Mutating an antibody against a DUF4258 protein

The target is a small DUF4258 domain-containing protein from Chloroflexota, and the binder is an antibody Fv with heavy and light chains.

Target sequence: MPYRVSNHAREEAQRRGIPMELIQQVMASPGQIVAAHRGRNAYQSKVEIDGALYLVRIIVELGDPTSIITVYRTSKIEKYWSSDE

Starting antibody: VH: DVQLQESGPSLVKPSQTLSLTCSVTGDSIRRQVWSWIRKFPGNRLEYMGYVATNGITDYNPSLKSRISITRDTSKNQYYLDLNSVTTEDTATYYCANPNLSYWGQGTLVTVSA VL: DIVLTQSPATLSVTPGNSVSLSCRASQSVYSLLHWYQQKSHESPRLLIKYAKTLASGIPSRFSGSGSGTDFTLSINSVETEDFGMYFCQQAASSPPTFGGGTKLEIK

In silico complex, binder last:
Amino acid sequence: MPYRVSNHAREEAQRRGIPMELIQQVMASPGQIVAAHRGRNAYQSKVEIDGALYLVRIIVELGDPTSIITVYRTSKIEKYWSSDE
Amino acid sequence: DVQLQESGPSLVKPSQTLSLTCSVTGDSIRRQVWSWIRKFPGNRLEYMGYVATNGITDYNPSLKSRISITRDTSKNQYYLDLNSVTTEDTATYYCANPNLSYWGQGTLVTVSA
Amino acid sequence: DIVLTQSPATLSVTPGNSVSLSCRASQSVYSLLHWYQQKSHESPRLLIKYAKTLASGIPSRFSGSGSGTDFTLSINSVETEDFGMYFCQQAASSPPTFGGGTKLEIK
Repeated sequence: MPYRVSNHAREEAQRRGIPMELIQQVMASPGQIVAAHRGRNAYQSKVEIDGALYLVRIIVELGDPTSIITVYRTSKIEKYWSSDE
Repeated sequence: DVQLQESGPSLVKPSQTLSLTCSVTGDSIRRQVWSWIRKFPGNRLEYMGYVATNGITDYNPSLKSRISITRDTSKNQYYLDLNSVTTEDTATYYCANPNLSYWGQGTLVTVSA
Repeated sequence: DIVLTQSPATLSVTPGNSVSLSCRASQSVYSLLHWYQQKSHESPRLLIKYAKTLASGIPSRFSGSGSGTDFTLSINSVETEDFGMYFCQQAASSPPTFGGGTKLEIK
């Protein structure tokens, strides 16, 4: 799926130390896609960074092309990752 | 203890639609990304695509005009429909979880007149 | 699509010897390359994730190395249960793609 990285998302990735390859990894093979605010979706995967497990979340507006709005990583995996409701 | 099981016909005639079901147990399909992969005679593997929440899909461009992957969360099942098949679609079809860590046992589908 | 070229196509080995299997990508996949084993009449089994990380339950005689375009799966002291097909798979670009496989067989 083709996508565009917004200027804001690019800046947030740099500020949060999220390399572009991590964004590419999650977008190519997301672990989950869940609803986010404002009709957006979060493409997310569990990723090990320096021996610790994080959830990388990519906030996406679907379109033609799809736009990446922002990205972040969080250790609060259980808050966002669930097999059940 | 996630388990995946493919089901459907083993023989399909050319020009028909190949339809398969993947039944998932041990986890809910609601949030996860669920994939179809096929293995041709001669051991070549092809990723076909996935379905995710709200019916979001991503298909291999080589199949985009013929493929549909759908799901039914109430049955904890997801489905493959491949239209207008030819003998070249003869393959073993696998369903798989996110990150391709768990695969079903596979089902051989032969396309023959 | 990113093309993965595996070599050799067939590798004959006497149990107890060590082997290395090659996977080369047509463009950089960074470290986003996985290795699978598939024995006769079985489904693929994940061996190595992210080029170097051993998957859960996989014996330590398996190891992976490489980044960018050149990757290697190594099996130290091959055991009889290791014979079968080995595939690499990239996860850097959609669609994910697989190599053509290496058949590991008894010499």

Numbering is sequential along each chain. The site on the target runs from a helix bearing Glu21, Gln24, Gln25 and Ala28, through a loop at Ser29 and Pro30, into a strand from Gly31 to Ala35. It also includes Met1 and the C-terminal stretch from Tyr80 to Asp84. All structures and outcomes here are computed, and none is confirmed by experiment.

What does light Y30E do to the starting design? It is predicted to destabilize the complex. The CDR-L1 tyrosine rests against target Glu21, so a glutamate there might be repelled, but the mutant's modelled pose is too uncertain to tell.

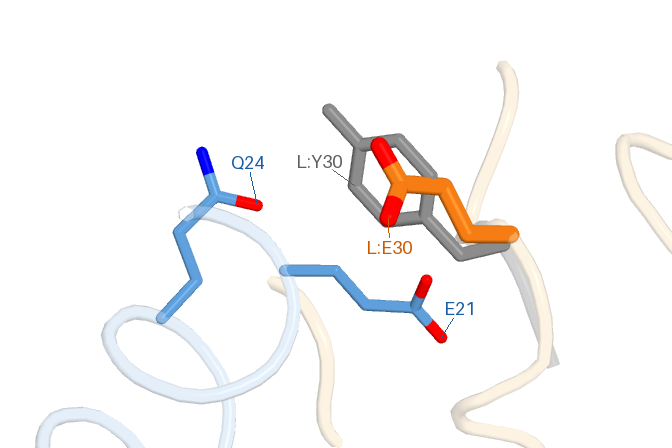
Light Y30E is shown with the old side chain gray, the new one orange, and target Glu21 and Gln24 blue. Only one of the repeated predictions is pictured each time, with dashes for its possible hydrogen bonds; only those that persist from model to model count as bonds in the text.

How does heavy N99Q fare? This CDR-H3 mutation is predicted to stabilize the complex greatly, and the mutant becomes the running best. Asparagine only grazes target Ser29, whereas glutamine hydrogen-bonds to its backbone, probably thanks to the reach of an extra methylene. Heavy Arg31 also trades contact with target Ser82 for a hydrogen bond to the Trp81 backbone.

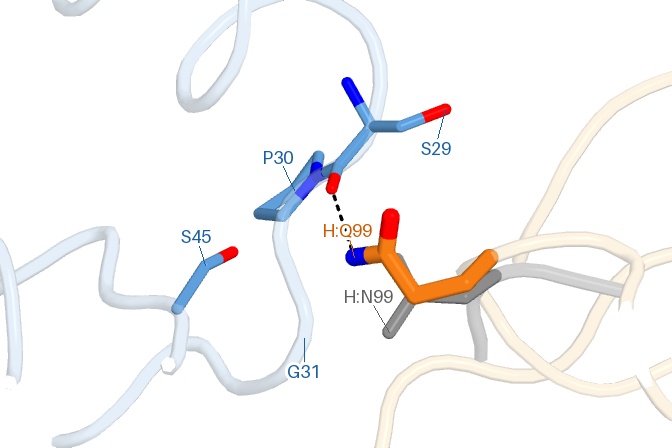
Heavy N99Q appears with target Ser29, Pro30 and Gly31.

With N99Q in place, what follows from heavy D58Y? Destabilization is predicted. Tyrosine still touches target Met1 but lacks the aspartate's hydrogen bond to its backbone. Light Ser94 loses its bond to Met1 too, as does heavy Arg31 to target Tyr80 and Trp81, suggesting that the bulky ring disturbs the wider fit.

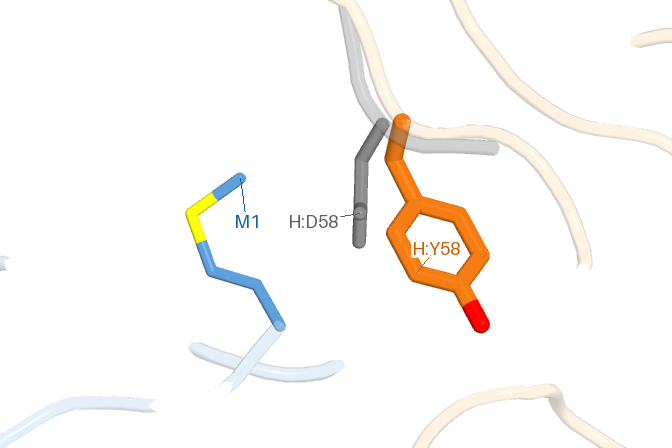
Heavy D58Y is drawn beside target Met1.

Does heavy T53S make a difference? Predicted stability is about the same, so the running best stands. The threonine in CDR-H2 hydrogen-bonds to the backbone of target Ile33, while serine only brushes that residue, at little apparent cost.

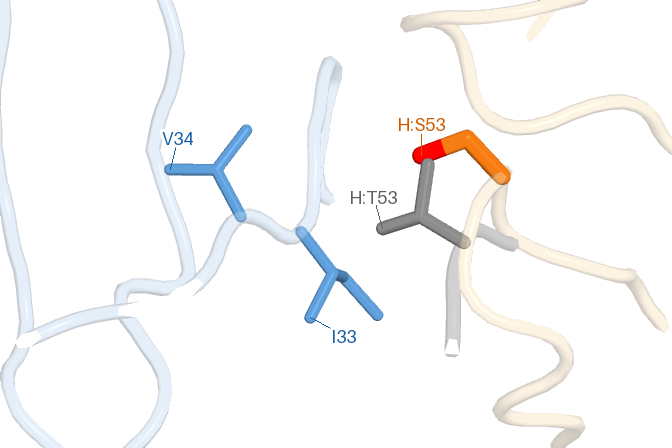
Heavy T53S is shown with target Ile33 and Val34.

What happens with heavy N54G + light Y30S? The pair is predicted to destabilize the complex strongly. Heavy Asn54 sits at the edge of target Ala35 and Asn41, and light Tyr30 lies against target Glu21 and Gln24, hydrogen-bonding to the latter. Neither smaller replacement keeps a steady contact, and their effects cannot be separated.

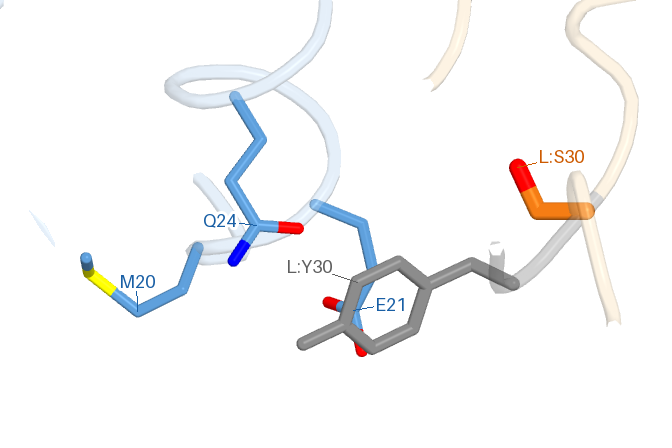
Light Y30S appears with target Met20, Glu21 and Gln24.

How does light Y30E behave in the design carrying N99Q? Here it is predicted to destabilize the complex greatly. The ring's contacts with target Glu21 and Gln24 give way to a negative charge near Glu21, a likely source of repulsion. Light Ser31 gains a hydrogen bond to Glu21, but heavy Arg31 loses its bonds to target Tyr80 and Trp81.

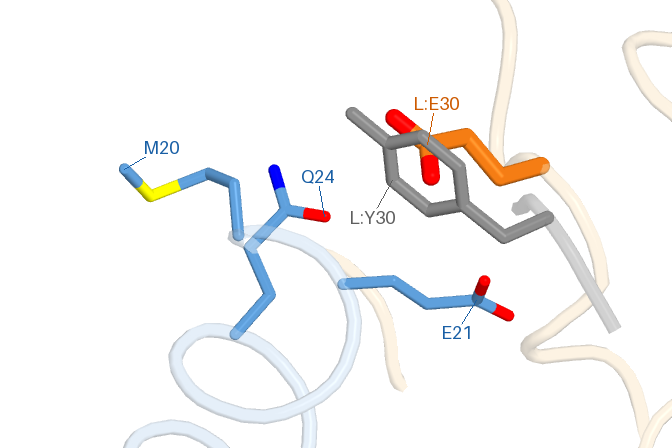
Light Y30E is drawn with target Met20, Glu21 and Gln24.

What is the effect of heavy S101Q? It leaves predicted stability essentially unchanged and is not kept. Neither residue makes lasting contact with the target, which probably explains why this CDR-H3 position tolerates the swap.

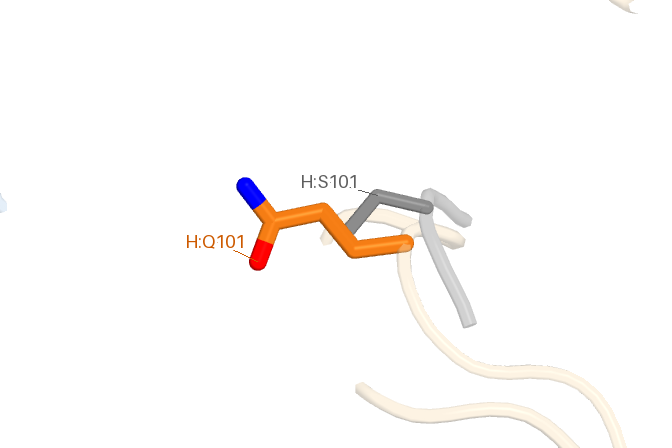
Heavy S101Q is shown with no target residue near enough to draw.

What comes of heavy Y50W + light A92M? A large destabilization is predicted. Tryptophan keeps the tyrosine's contacts with target Pro30 and Ile33 and adds a hydrogen bond to the Ala28 backbone. Methionine leans on target Glu21 and Gln24, where alanine only skims Gln24 and Ala28. However, heavy Arg31 loses its bonds to target Tyr80 and Trp81, so the added bulk may shift the antibody. Neither mutation can be blamed alone.

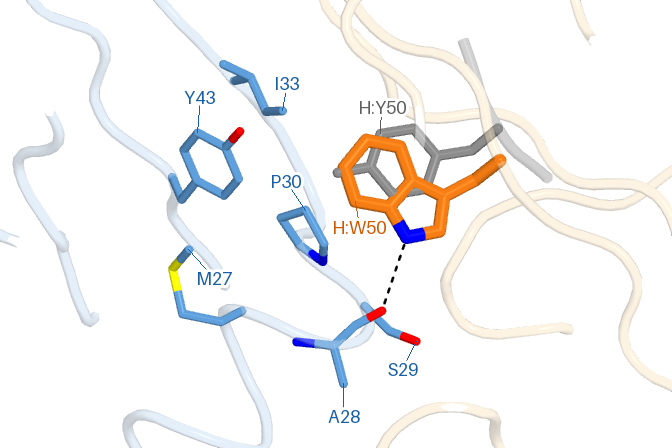
Heavy Y50W appears with target Ala28, Pro30 and Ile33.

How does heavy T53S + P98G compare with the running best? It is predicted to stabilize the complex, and both mutations carry forward. Serine here keeps the hydrogen bond to the target Ile33 backbone. Glycine gives up the proline's contact with target Gly31, which heavy Gln99 now meets, and heavy Gln32 gains a hydrogen bond to target Gln32. Since T53S alone is neutral, P98G probably drives the gain, perhaps by letting CDR-H3 relax.

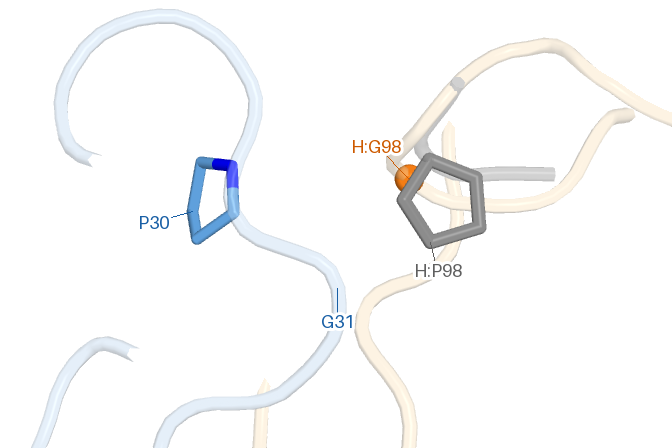
Heavy P98G is drawn beside target Pro30 and Gly31.

What about light Y30F? The mutant is predicted to be about equally stable and is set aside. Phenylalanine keeps the contact with target Glu21 and also meets Gln24, suggesting that the ring matters more than the tyrosine's hydroxyl.

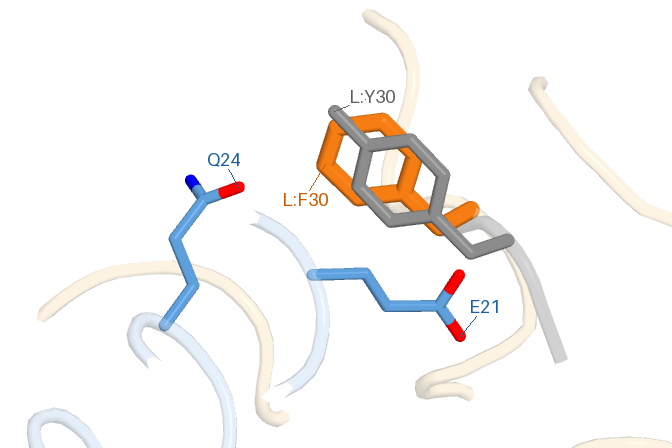
Light Y30F is shown with target Glu21 and Gln24.

How does the complex respond to heavy R31L? The mutation is predicted to destabilize it severely. This CDR-H1 arginine hydrogen-bonds to the backbone of target Tyr80, Trp81 and Ser83, while leucine merely rests on Ser82. A long, positive hydrogen-bond donor plausibly suits the exposed carbonyls at a helix end, and leucine's side chain cannot bond to them.

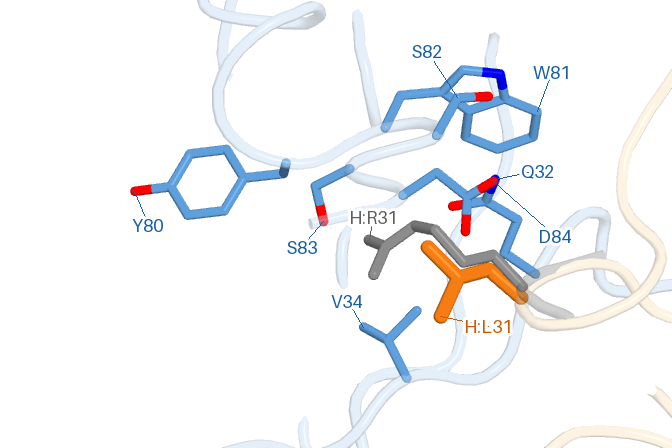
Heavy R31L appears with target Gln32, Val34 and Tyr80 through Asp84.

What does heavy V33T do? It is predicted to destabilize the complex greatly. Valine nestles against target Pro30, Gly31, Gln32 and Ile33. Threonine keeps the main-chain pairing with Gly31 and adds hydrogen bonds to the Pro30 and Gly31 backbone, but the packing disappears. As the side chains are similar in shape, this spot seems to need a nonpolar one.

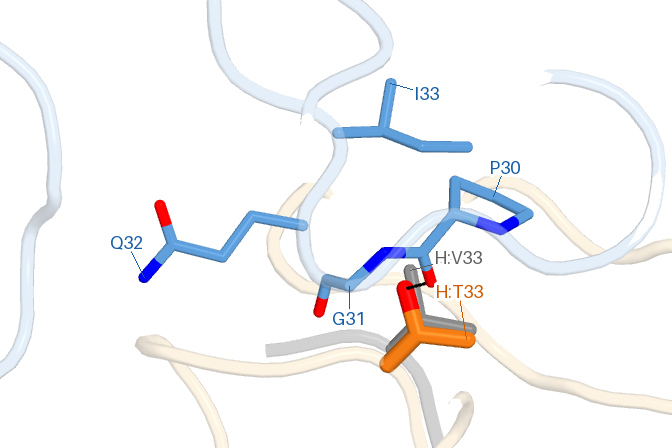
Heavy V33T is drawn with target Pro30 through Ile33.

Where does light P96L lead? It is predicted to stabilize the complex and joins the running best. Proline in CDR-L3 hardly reaches target Ala28 and Ser29, whereas leucine settles against Ala28, apparently filling a gap with nonpolar surface. Hydrogen bonds also form from the heavy Gly98 backbone to target Ser29 and from light Tyr30 to target Gln24.

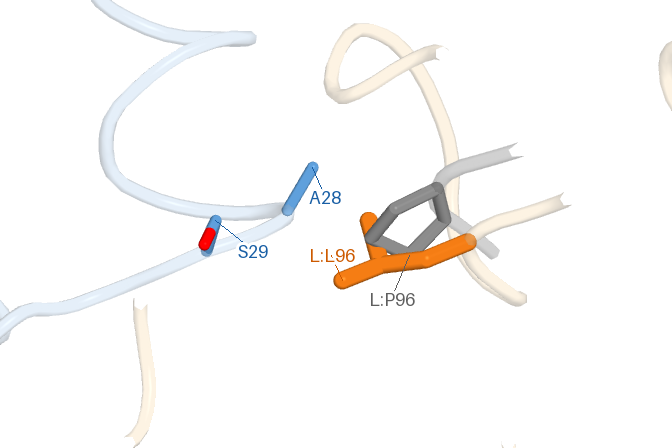
Light P96L is shown beside target Ala28 and Ser29.

What results from light L32R? The prediction is a strongly destabilized complex. Arginine keeps the leucine's contact with target Gln25 and adds a hydrogen bond to it, but light Tyr30 loses hold of target Gln24, and heavy-chain contacts with the target's C-terminal stretch rearrange. The long, charged side chain may fit poorly against the helix.

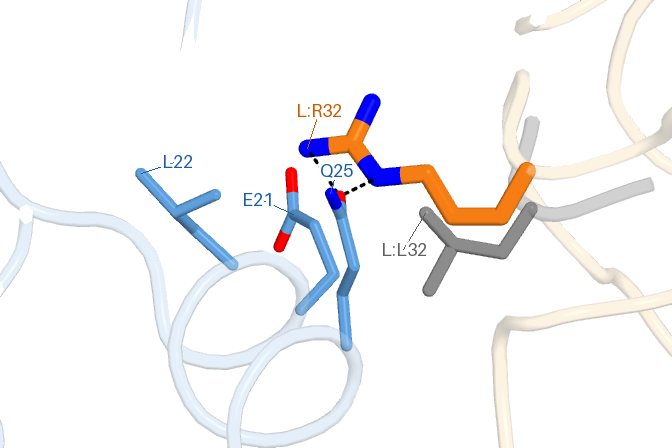
Light L32R appears with target Glu21, Leu22 and Gln25.

Does light S93T alter the complex? Predicted stability holds steady, and serine stays. Serine has only glancing contact with target Ala28, as does threonine with Gln24 and Ala28, so the extra methyl seems to find little to press against.

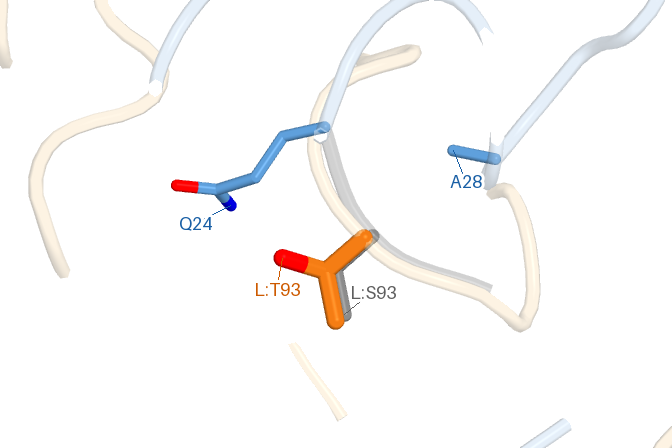
Light S93T is drawn with target Gln24 and Ala28.

How does heavy S53Q turn out? It is predicted to destabilize the complex. Glutamine retains the hydrogen bond to the target Ile33 backbone and adds contact with target Gln32, yet heavy Arg31 loses its bonds to target Tyr80 and Trp81. A short serine or threonine may better leave room for that arrangement.

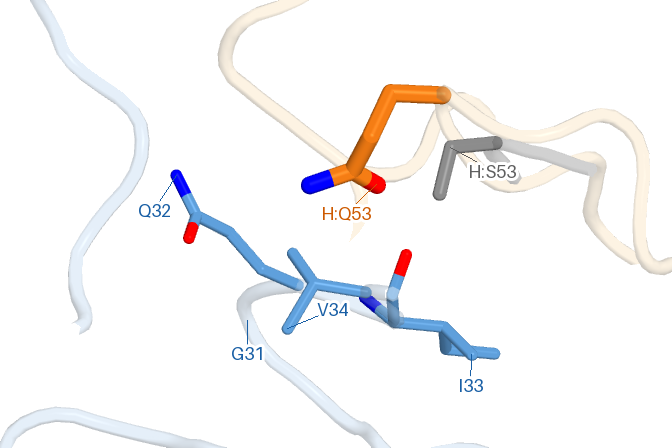
Heavy S53Q is shown with target Gly31 through Val34.

What does light Y30H bring? No clear change in stability is predicted, and tyrosine is retained. Histidine still lies against target Glu21 and hydrogen-bonds to Gln24, though with less packing on the latter. This again points to a flat ring as the useful feature.

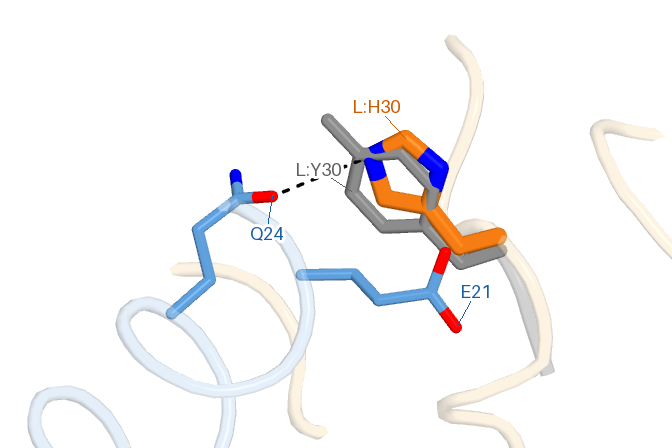
Light Y30H appears beside target Glu21 and Gln24.

What happens with light L96I? The swap is predicted to destabilize the complex. Leucine sits firmly on target Ala28, while isoleucine only grazes Ala28 and Ser29, and hydrogen bonds from light Tyr30 and Ala92 to target Gln24 vanish. Branching nearer the backbone probably leaves isoleucine, like proline, unable to fill this space.

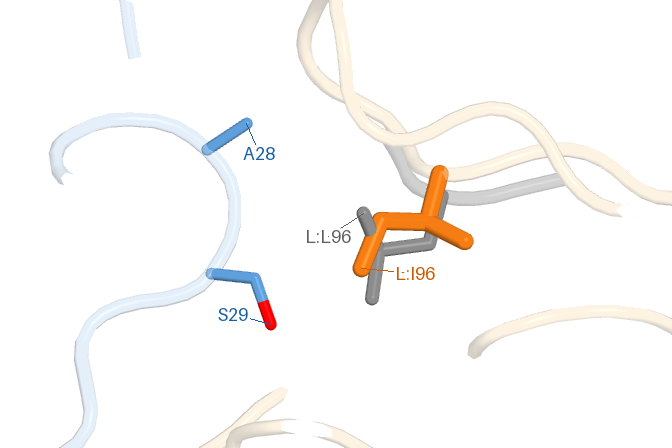
Light L96I is drawn with target Ala28 and Ser29.

The best design overall carries heavy T53S + P98G + N99Q and light P96L. It is predicted to form a far more stable complex than the starting antibody, with a confidently modelled interface.

Final antibody: VH: DVQLQESGPSLVKPSQTLSLTCSVTGDSIRRQVWSWIRKFPGNRLEYMGYVASNGITDYNPSLKSRISITRDTSKNQYYLDLNSVTTEDTATYYCANGQLSYWGQGTLVTVSA VL: DIVLTQSPATLSVTPGNSVSLSCRASQSVYSLLHWYQQKSHESPRLLIKYAKTLASGIPSRFSGSGSGTDFTLSINSVETEDFGMYFCQQAASSPLTFGGGTKLEIK

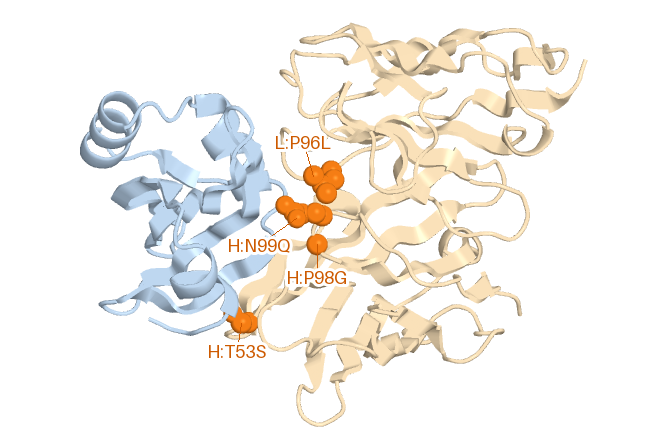
The whole final complex is shown with the target pale blue, the antibody pale orange, and side chains that differ from the start as orange spheres.

Against this target, the predictions favor a heavy chain that holds the exposed backbone and covers the nonpolar surface beside it. Heavy Arg31 bonds to the backbone of target Tyr80 and Trp81 and forms a salt bridge with Asp84. Nonpolar heavy Val33 lies along target Pro30 to Ile33, with heavy Tyr50, Ala52 and Ile56 also around Ile33. Elsewhere on the heavy chain, they favor a small hydroxyl residue at 53, aspartate at 58 for target Met1, and flexible glycine at 98 with glutamine at 99 for target Ser29 to Gly31.

Along the target helix, they favor an aromatic ring at light 30 and leucines at light 32 and 96. They disfavor negative charge near target Glu21, arginine at light 32, a polar group at heavy 33, and extra bulk in CDR-H2. A new local contact is a poor guide by itself, especially when heavy Arg31 loses its backbone bonds in the same mutant.